# Reading an antibody interface on a NIL domain

A lone tryptophan sits on a strand of this target, a NIL domain-containing protein from Actinomycetota. The binding site runs from there across loops to a helix bearing neighbouring glutamates. The binder is an antibody Fv. Every structure and binding effect here is a model prediction, and experiments may disagree.

Target: MTTSQRLFVSFPEALVDRPMVYEIIKRFDVIPSIRRANVEEHSGWTILEISGEAQSIADSIAYLEELGCTVNQMEGDVLQG

Starting design: VH: EVQLVESGGGVVQPGRSLRLSCAASGFTISSAHMHWVRQAPGKGPEWVAVIYLIPGDTHSADSVKGRFTISRDNSFNTLYLQMNSLGPEDTAVYYCARDKPRTGGRTRGNALDFWGQGTLVTVSS VL: QSVLTQPPSVSGAPGQRVTISCTGSSSVDLNYVPVHWYQQLPGRAPKLLIFDNNKRPSGVPDRFSGSKSGTSASLAITGLQTEDEAYYYCQSLDYNKHHLVFGGGTKVTVL

Computed backbone of the complex, before any changes:
Amino acid sequence: MTTSQRLFVSFPEALVDRPMVYEIIKRFDVIPSIRRANVEEHSGWTILEISGEAQSIADSIAYLEELGCTVNQMEGDVLQG
Amino acid sequence: EVQLVESGGGVVQPGRSLRLSCAASGFTISSAHMHWVRQAPGKGPEWVAVIYLIPGDTHSADSVKGRFTISRDNSFNTLYLQMNSLGPEDTAVYYCARDKPRTGGRTRGNALDFWGQGTLVTVSS
Amino acid sequence: QSVLTQPPSVSGAPGQRVTISCTGSSSVDLNYVPVHWYQQLPGRAPKLLIFDNNKRPSGVPDRFSGSKSGTSASLAITGLQTEDEAYYYCQSLDYNKHHLVFGGGTKVTVL
């Protein structure tokens, strides 16, 4: 079942140059859409809307968190299944 | 069951180095992001550093960047903080803390669910 | 350099309700990041009390509750007890630096 979640993602300096959006597409077969981004020399954040199977979205979030991102679900995300 | 025990604190002169240890039990230290947080006398906590699950992936506060290095040794289930070029502003109780692992399918949000009892570092002449 | 602002103290009689606010700065909008709360008894390490705005860890009584609205978060303690006398800290993320940040703390006094 395809669903989507809207996420605020913050990442530390070590990840600024890492192609994390590409990585989650390739690993988990999700379709991310960048809604906003701010990338600084030493950190960054983005608002991503990720579409795909619920488990693939969950795996993408877990991967981003394992790398060191902080991922917060934003209002209106809510397919809990 | 989860326990974190810090050691290595003491009184040191300005400019000197000190290495703190944090022994973990009840979980595998490589399974969670791990933090150091310090608390100066009469003040609130101040975040110091984190080590992530990916080896070599660390981040630290501006006030300690370049001077403090967080690391871990998975074979001893122990977290470390190497503190160089200590100054009076580094006087604090130093806690190690575990970043709350994912439970129930929600994001972590960087909550610190277990803390050690702390080790005191005093930098004075 | 506290990014999170808390009142320095609040007080209440046993059985009463007290609330503690935690307000983000212009550099950290709490709409984007979760807020966590810690209780620190004298001479002890902080203990996680509320995580992800409003969730209680196992073992925390339901008289502790959290909420977040706009750029402000709140911790409520109902049925105030003498053992609740402690410092309470909010914590979140400064997402411009990717640093964990704590509020300055609020002392709860039980009258």

Binder residues carry H: for the heavy chain or L: for the light chain, numbered sequentially along each. Residues without a prefix are the target's. Each mutant is made from, and compared with, the best design so far.

## 1. Mutant at H:55 and L:34

Q: With P to D at position H:55 and P to K at position L:34, would you expect a stronger or weaker binder?

A: Stronger, by prediction, and both mutations carry forward. In CDR-H2, H:P55 has no stable contact, whereas H:D55 forms a salt bridge with R18. In CDR-L1, L:K34 rests against N72, which the proline only grazes. H:I54 also gains a backbone hydrogen bond with E66, while H:H33 loses its bond there. The charge pairing plausibly helps, but neither mutation is tested alone.

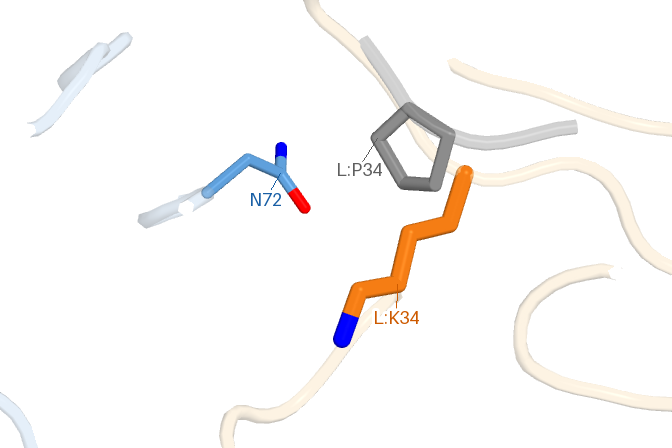
P to K at position L:34 beside N72, with the old side chain gray, the new one orange and the target's residues blue. Throughout, dashed lines are the polar contacts of just the one model drawn; the text counts only contacts that most of the models share.

## 2. Mutant at H:52

Q: Is it true that Y to R at position H:52 would leave binding unaffected?

A: No, predicted binding drops sharply, so the tyrosine stays. Its ring lies against P12, L67 and G68. The mutant cannot be placed reliably, leaving no new contacts to read, but a flexible, charged arginine probably suits this nonpolar patch poorly.

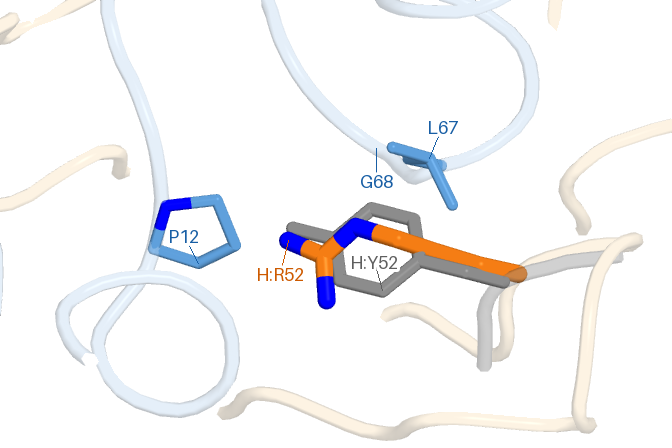
Y to R at position H:52, with P12, L67 and G68.

## 3. Mutant at H:57 and H:108

Q: Would I regret ordering D to Y at position H:57 with R to G at position H:108?

A: No, predicted binding improves, and both mutations are kept. H:D57 touches only A14, while H:Y57 also covers L15, R18 and L67 and hydrogen-bonds to R18. In CDR-H3, H:G108 gives up the arginine's packing and backbone bond with E65. The tyrosine's broader coverage is a likely contributor, though the two effects cannot be separated.

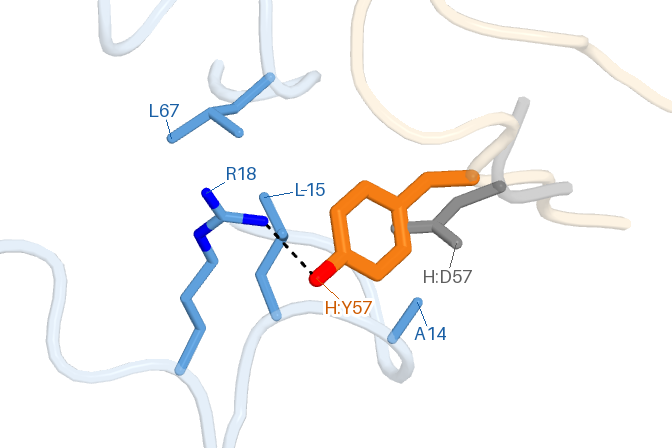
D to Y at position H:57, with A14, L15, R18 and L67.

## 4. Mutant at H:54 and L:95

Q: Would I to Q at position H:54 with Y to W at position L:95 make a stronger or weaker binder?

A: Weaker, as modelled, so neither is kept. H:Q54 retains the isoleucine's contacts with E66 and L67 but misses Y63. In CDR-L3, L:W95 meets F8 and W45 as the tyrosine does. H:R102 also loses its salt bridge with E65. A polar amide may fit the helix face less well, but either mutation could be responsible.

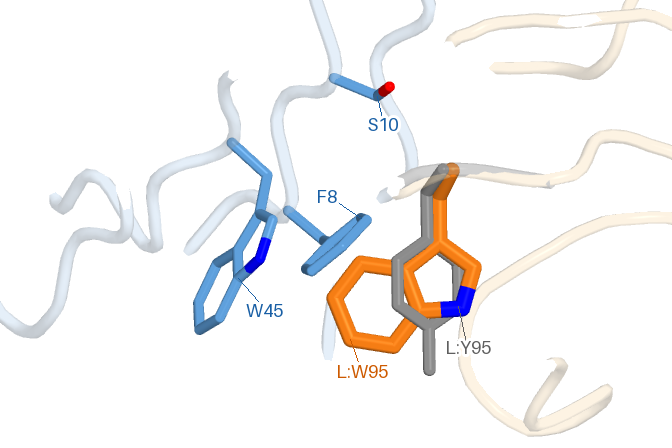
Y to W at position L:95, with F8, S10 and W45.

## 5. Mutant at H:59 and L:32

Q: Is it true that H to W at position H:59 with Y to W at position L:32 would leave binding unaffected?

A: No, computed binding falls, and both are discarded. H:W59 reaches beyond P12 to E13 and H42, while L:W32 keeps F8 and trades M74 for W45. Elsewhere, H:Y52 slips off L67 and L:H98 off T70. The bulkier rings may gain their contacts by disturbing others.

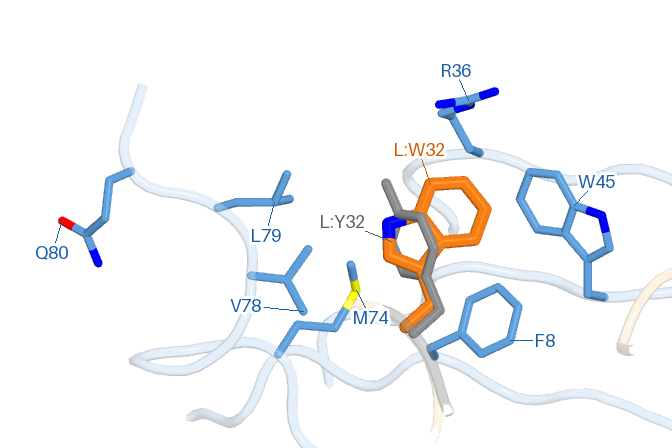
Y to W at position L:32, with target residues including F8, W45 and M74.

## 6. Mutant at H:108 and L:34

Q: Would I regret ordering G to D at position H:108 with K to G at position L:34?

A: Probably; predicted binding gets worse, so H:G108 and L:K34 remain. The glycine at H:108 skims C69 and T70, whereas the aspartate brushes E65, where like charges may repel. L:G34 loses most of the lysine's contact with N72. Either could explain the decline.

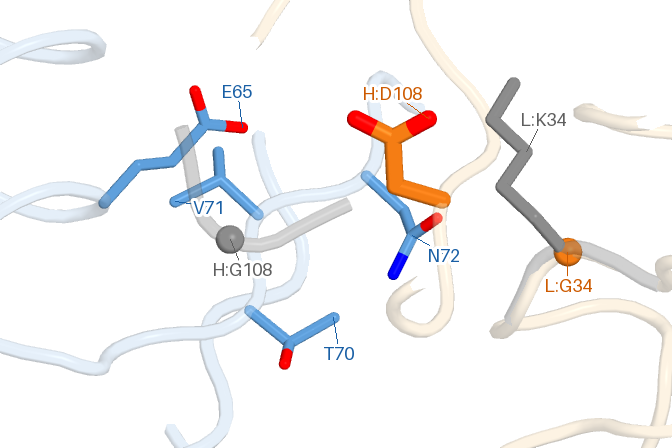
G to D at position H:108 and K to G at position L:34 near E65, T70, V71 and N72, with the old binder laid onto the new pose.

## 7. Mutant at L:32 and L:97

Q: Would Y to V at position L:32 with K to S at position L:97 make a stronger or weaker binder?

A: Neither; predicted binding is comparable, and the best design so far stands. L:V32 keeps the F8 contact and backbone bond to N72, touching L79 instead of M74. Both lysine and serine at L:97 only graze S43. An aromatic ring seems dispensable at L:32.

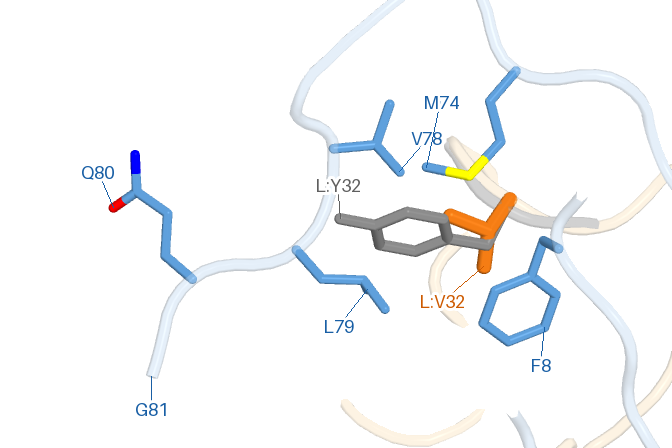
Y to V at position L:32, with target residues including F8, M74 and L79.

## 8. Mutant at H:54

Q: Is it true that I to L at position H:54 would leave binding unaffected?

A: No, predicted binding rises, and the leucine carries forward. Both residues nestle against Y63, E66 and L67 and share a backbone bond with E66, so the contacts do not explain the gain. Leucine branches farther from the backbone and may fit the helix more comfortably.

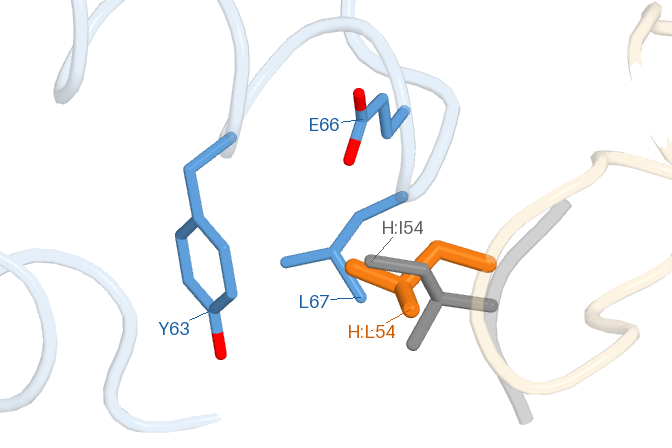
I to L at position H:54, with Y63, E66 and L67.

## 9. Mutant at L:95 and L:96

Q: Would I regret ordering Y to F at position L:95 with N to V at position L:96?

A: Not really; modelled binding is about the same, though neither is adopted. L:F95 still lies against F8 and W45, suggesting that the tyrosine's hydroxyl adds little. The hydrogen bonds from L:95 to S10 and L:96 to S43 use the binder's backbone and survive both swaps.

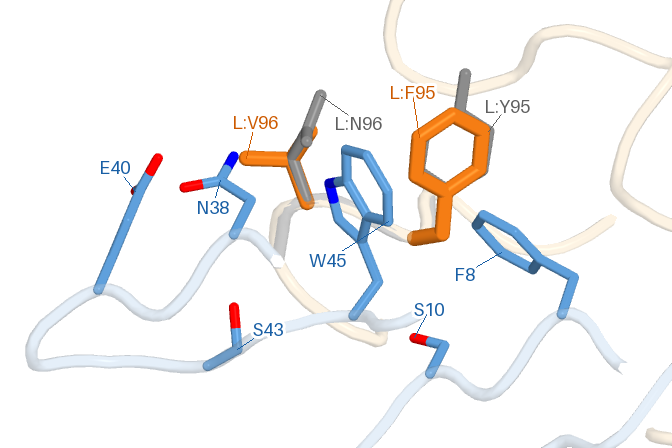
Y to F at position L:95 and N to V at position L:96, with target residues including F8, S10, S43 and W45.

## 10. Mutant at H:52 and H:59

Q: Would Y to V at position H:52 with H to V at position H:59 make a stronger or weaker binder?

A: Much weaker, by prediction, so both are rejected. H:V52 keeps L67 and G68 but no longer reaches P12, which H:V59 touches as the histidine does. H:Y57 loses its packing against R18 and L67, and L:Y95 its bond to S10. Shrinking these side chains may loosen the surrounding interface.

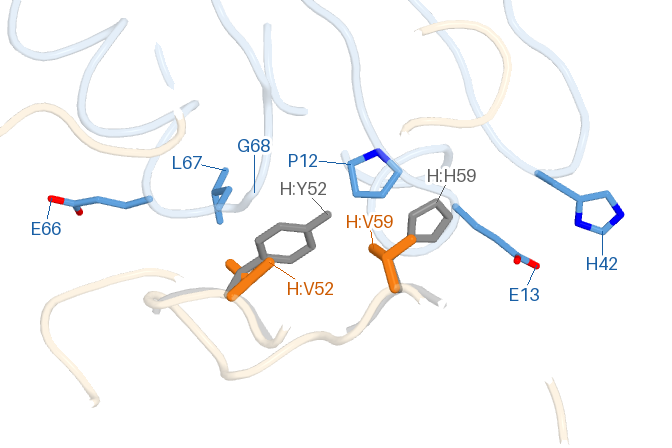
Y to V at position H:52 and H to V at position H:59, with target residues including P12, L67 and G68.

## 11. Mutant at L:93

Q: Is it true that L to R at position L:93 would leave binding unaffected?

A: No, computed binding drops steeply, and the leucine stays. Arginine keeps the T70 contact and adds a hydrogen bond to it. However, L:Y32 leaves F8, L:K34 leaves N72, and L:Y95 loses its bond to S10. The long, charged side chain probably unsettles the light chain's fit against the strands.

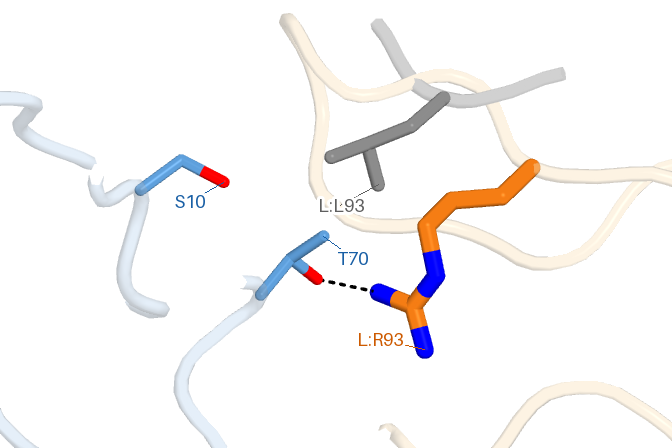
L to R at position L:93, with S10 and T70.

## 12. Mutant at H:107

Q: Would I regret ordering T to L at position H:107?

A: Not really; predicted binding is essentially unchanged, and the threonine remains. H:T107 lies against E65 and E66. Leucine gives up E66 but adds a backbone bond to E65, apparently an even trade.

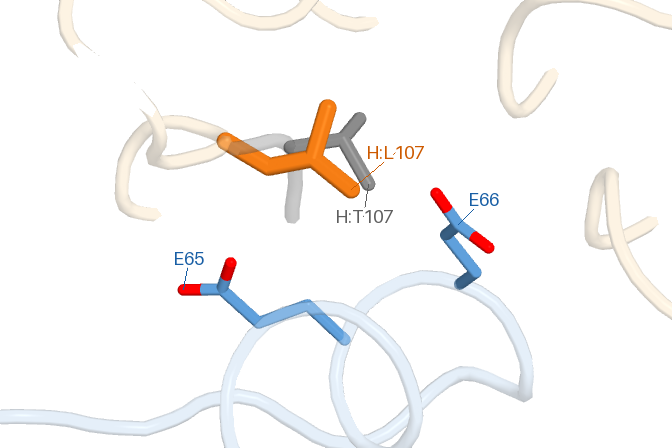
T to L at position H:107, with E65 and E66.

## 13. Mutant at H:54 and L:98

Q: Would L to W at position H:54 with H to L at position L:98 make a stronger or weaker binder?

A: Far weaker, as modelled, and neither is kept. No dependable pose emerges. In the best design so far, L:H98 sits among S10, F11, P12, C69 and T70, hydrogen-bonding to S10 and the backbone of G68. A leucine side chain cannot make those bonds, and tryptophan may overcrowd the place of H:L54 on the helix. The cause could be either or both.

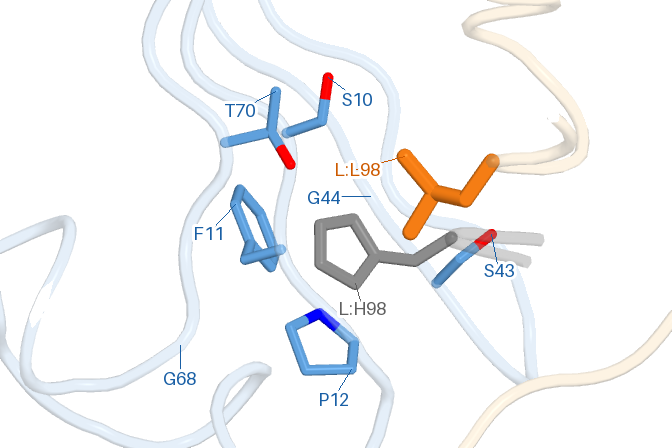
H to L at position L:98, with target residues including S10, F11, P12, G68 and T70.

## 14. Mutant at H:52 and L:95

Q: Is it true that Y to T at position H:52 with Y to S at position L:95 would leave binding unaffected?

A: No, predicted binding drops, so both tyrosines stay. H:T52 loses P12, and L:S95 loses W45. New hydrogen bonds, from H:T52 to the backbone of L67 and from L:N96 to N38, apparently fail to make up for the missing rings.

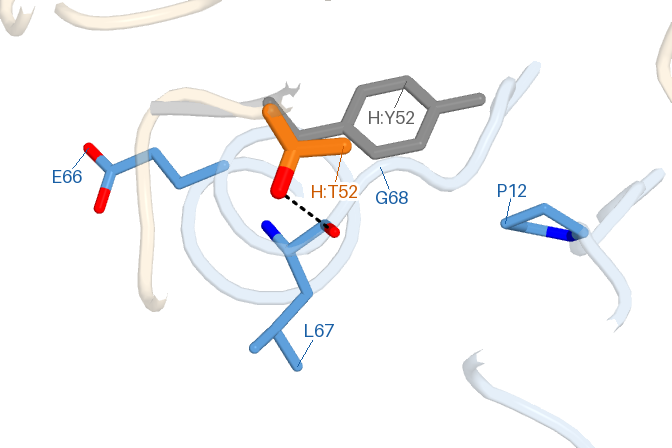
Y to T at position H:52, with P12, E66, L67 and G68.

## 15. Mutant at H:102 and H:107

Q: Would I regret ordering R to N at position H:102 with T to K at position H:107?

A: Not really; computed binding is comparable, and neither is adopted. H:N102 loses the arginine's salt bridge with E65 and its bond to the backbone of V71. H:K107 trades E66 for a backbone bond to E65. H:R106 has the same polar partners as H:R102 and may cover the loss.

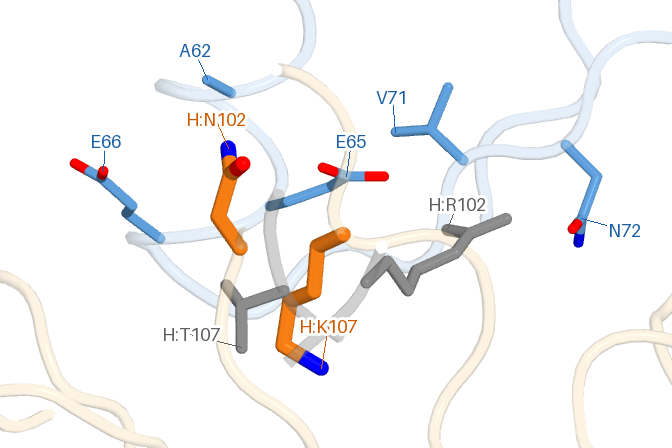
R to N at position H:102 and T to K at position H:107, with target residues including E65, E66 and V71.

## 16. Mutant at H:106 and L:33

Q: Would R to H at position H:106 with V to I at position L:33 make a stronger or weaker binder?

A: Neither; predicted binding is similar, and the best design so far stands. H:H106 only skims I61 and E65, losing the arginine's salt bridge and V71 bond. L:V33 grazes N72, whereas L:I33 meets F8. L:Y32 and L:K34 lose their holds on N72, while H:T107 gains a bond to the backbone of Q73. Gains and losses may cancel.

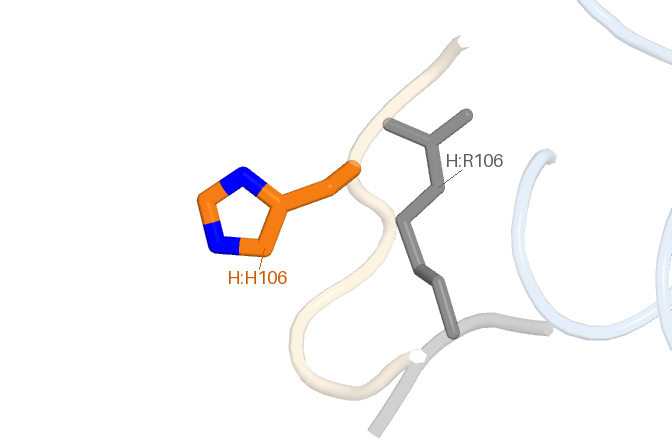
R to H at position H:106, with the old binder laid onto the new pose and no target residue close enough to draw.

## What this target wants

The overall best is mutant 8, which has a confidently modelled interface and is predicted to bind far better than the start. It carries I to L at position H:54, P to D at H:55, D to Y at H:57, R to G at H:108 and P to K at L:34.

Final design: VH: EVQLVESGGGVVQPGRSLRLSCAASGFTISSAHMHWVRQAPGKGPEWVAVIYLLDGYTHSADSVKGRFTISRDNSFNTLYLQMNSLGPEDTAVYYCARDKPRTGGRTGGNALDFWGQGTLVTVSS VL: QSVLTQPPSVSGAPGQRVTISCTGSSSVDLNYVKVHWYQQLPGRAPKLLIFDNNKRPSGVPDRFSGSKSGTSASLAITGLQTEDEAYYYCQSLDYNKHHLVFGGGTKVTVL

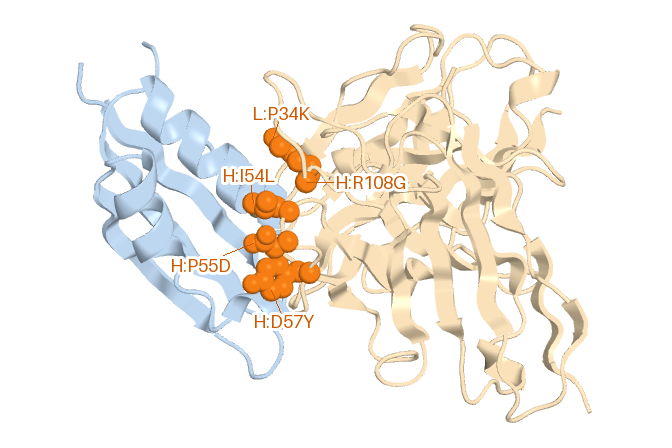
The final complex, with the target pale blue, the binder pale orange and side chains that differ from the start as orange spheres.

In CDR-H2, the predictions favor tyrosine at H:52 across P12, L67 and G68, and leucine at H:54 against Y63, E66 and L67. Around R18, they favor an acid at H:55 and a tyrosine at H:57, although each arrives with another mutation.

In the light chain, they favor leucine at L:93 against T70 and, less certainly, tyrosine or phenylalanine at L:95 against F8 and W45. The hydrogen-bonding histidine at L:98 and the lysine at L:34 look worth keeping, though neither is tested alone. H:107 tolerates several side chains, and L:96, L:97 and the arginines at H:102 and H:106 each appear replaceable.

The predictions disfavor arginine at H:52 or L:93. Paired mutations also caution against small residues at H:52, an acid at H:108 near E65, and tryptophan at H:54, H:59, L:32 or L:95. Here, an added contact tends not to pay when the neighbouring packing is lost.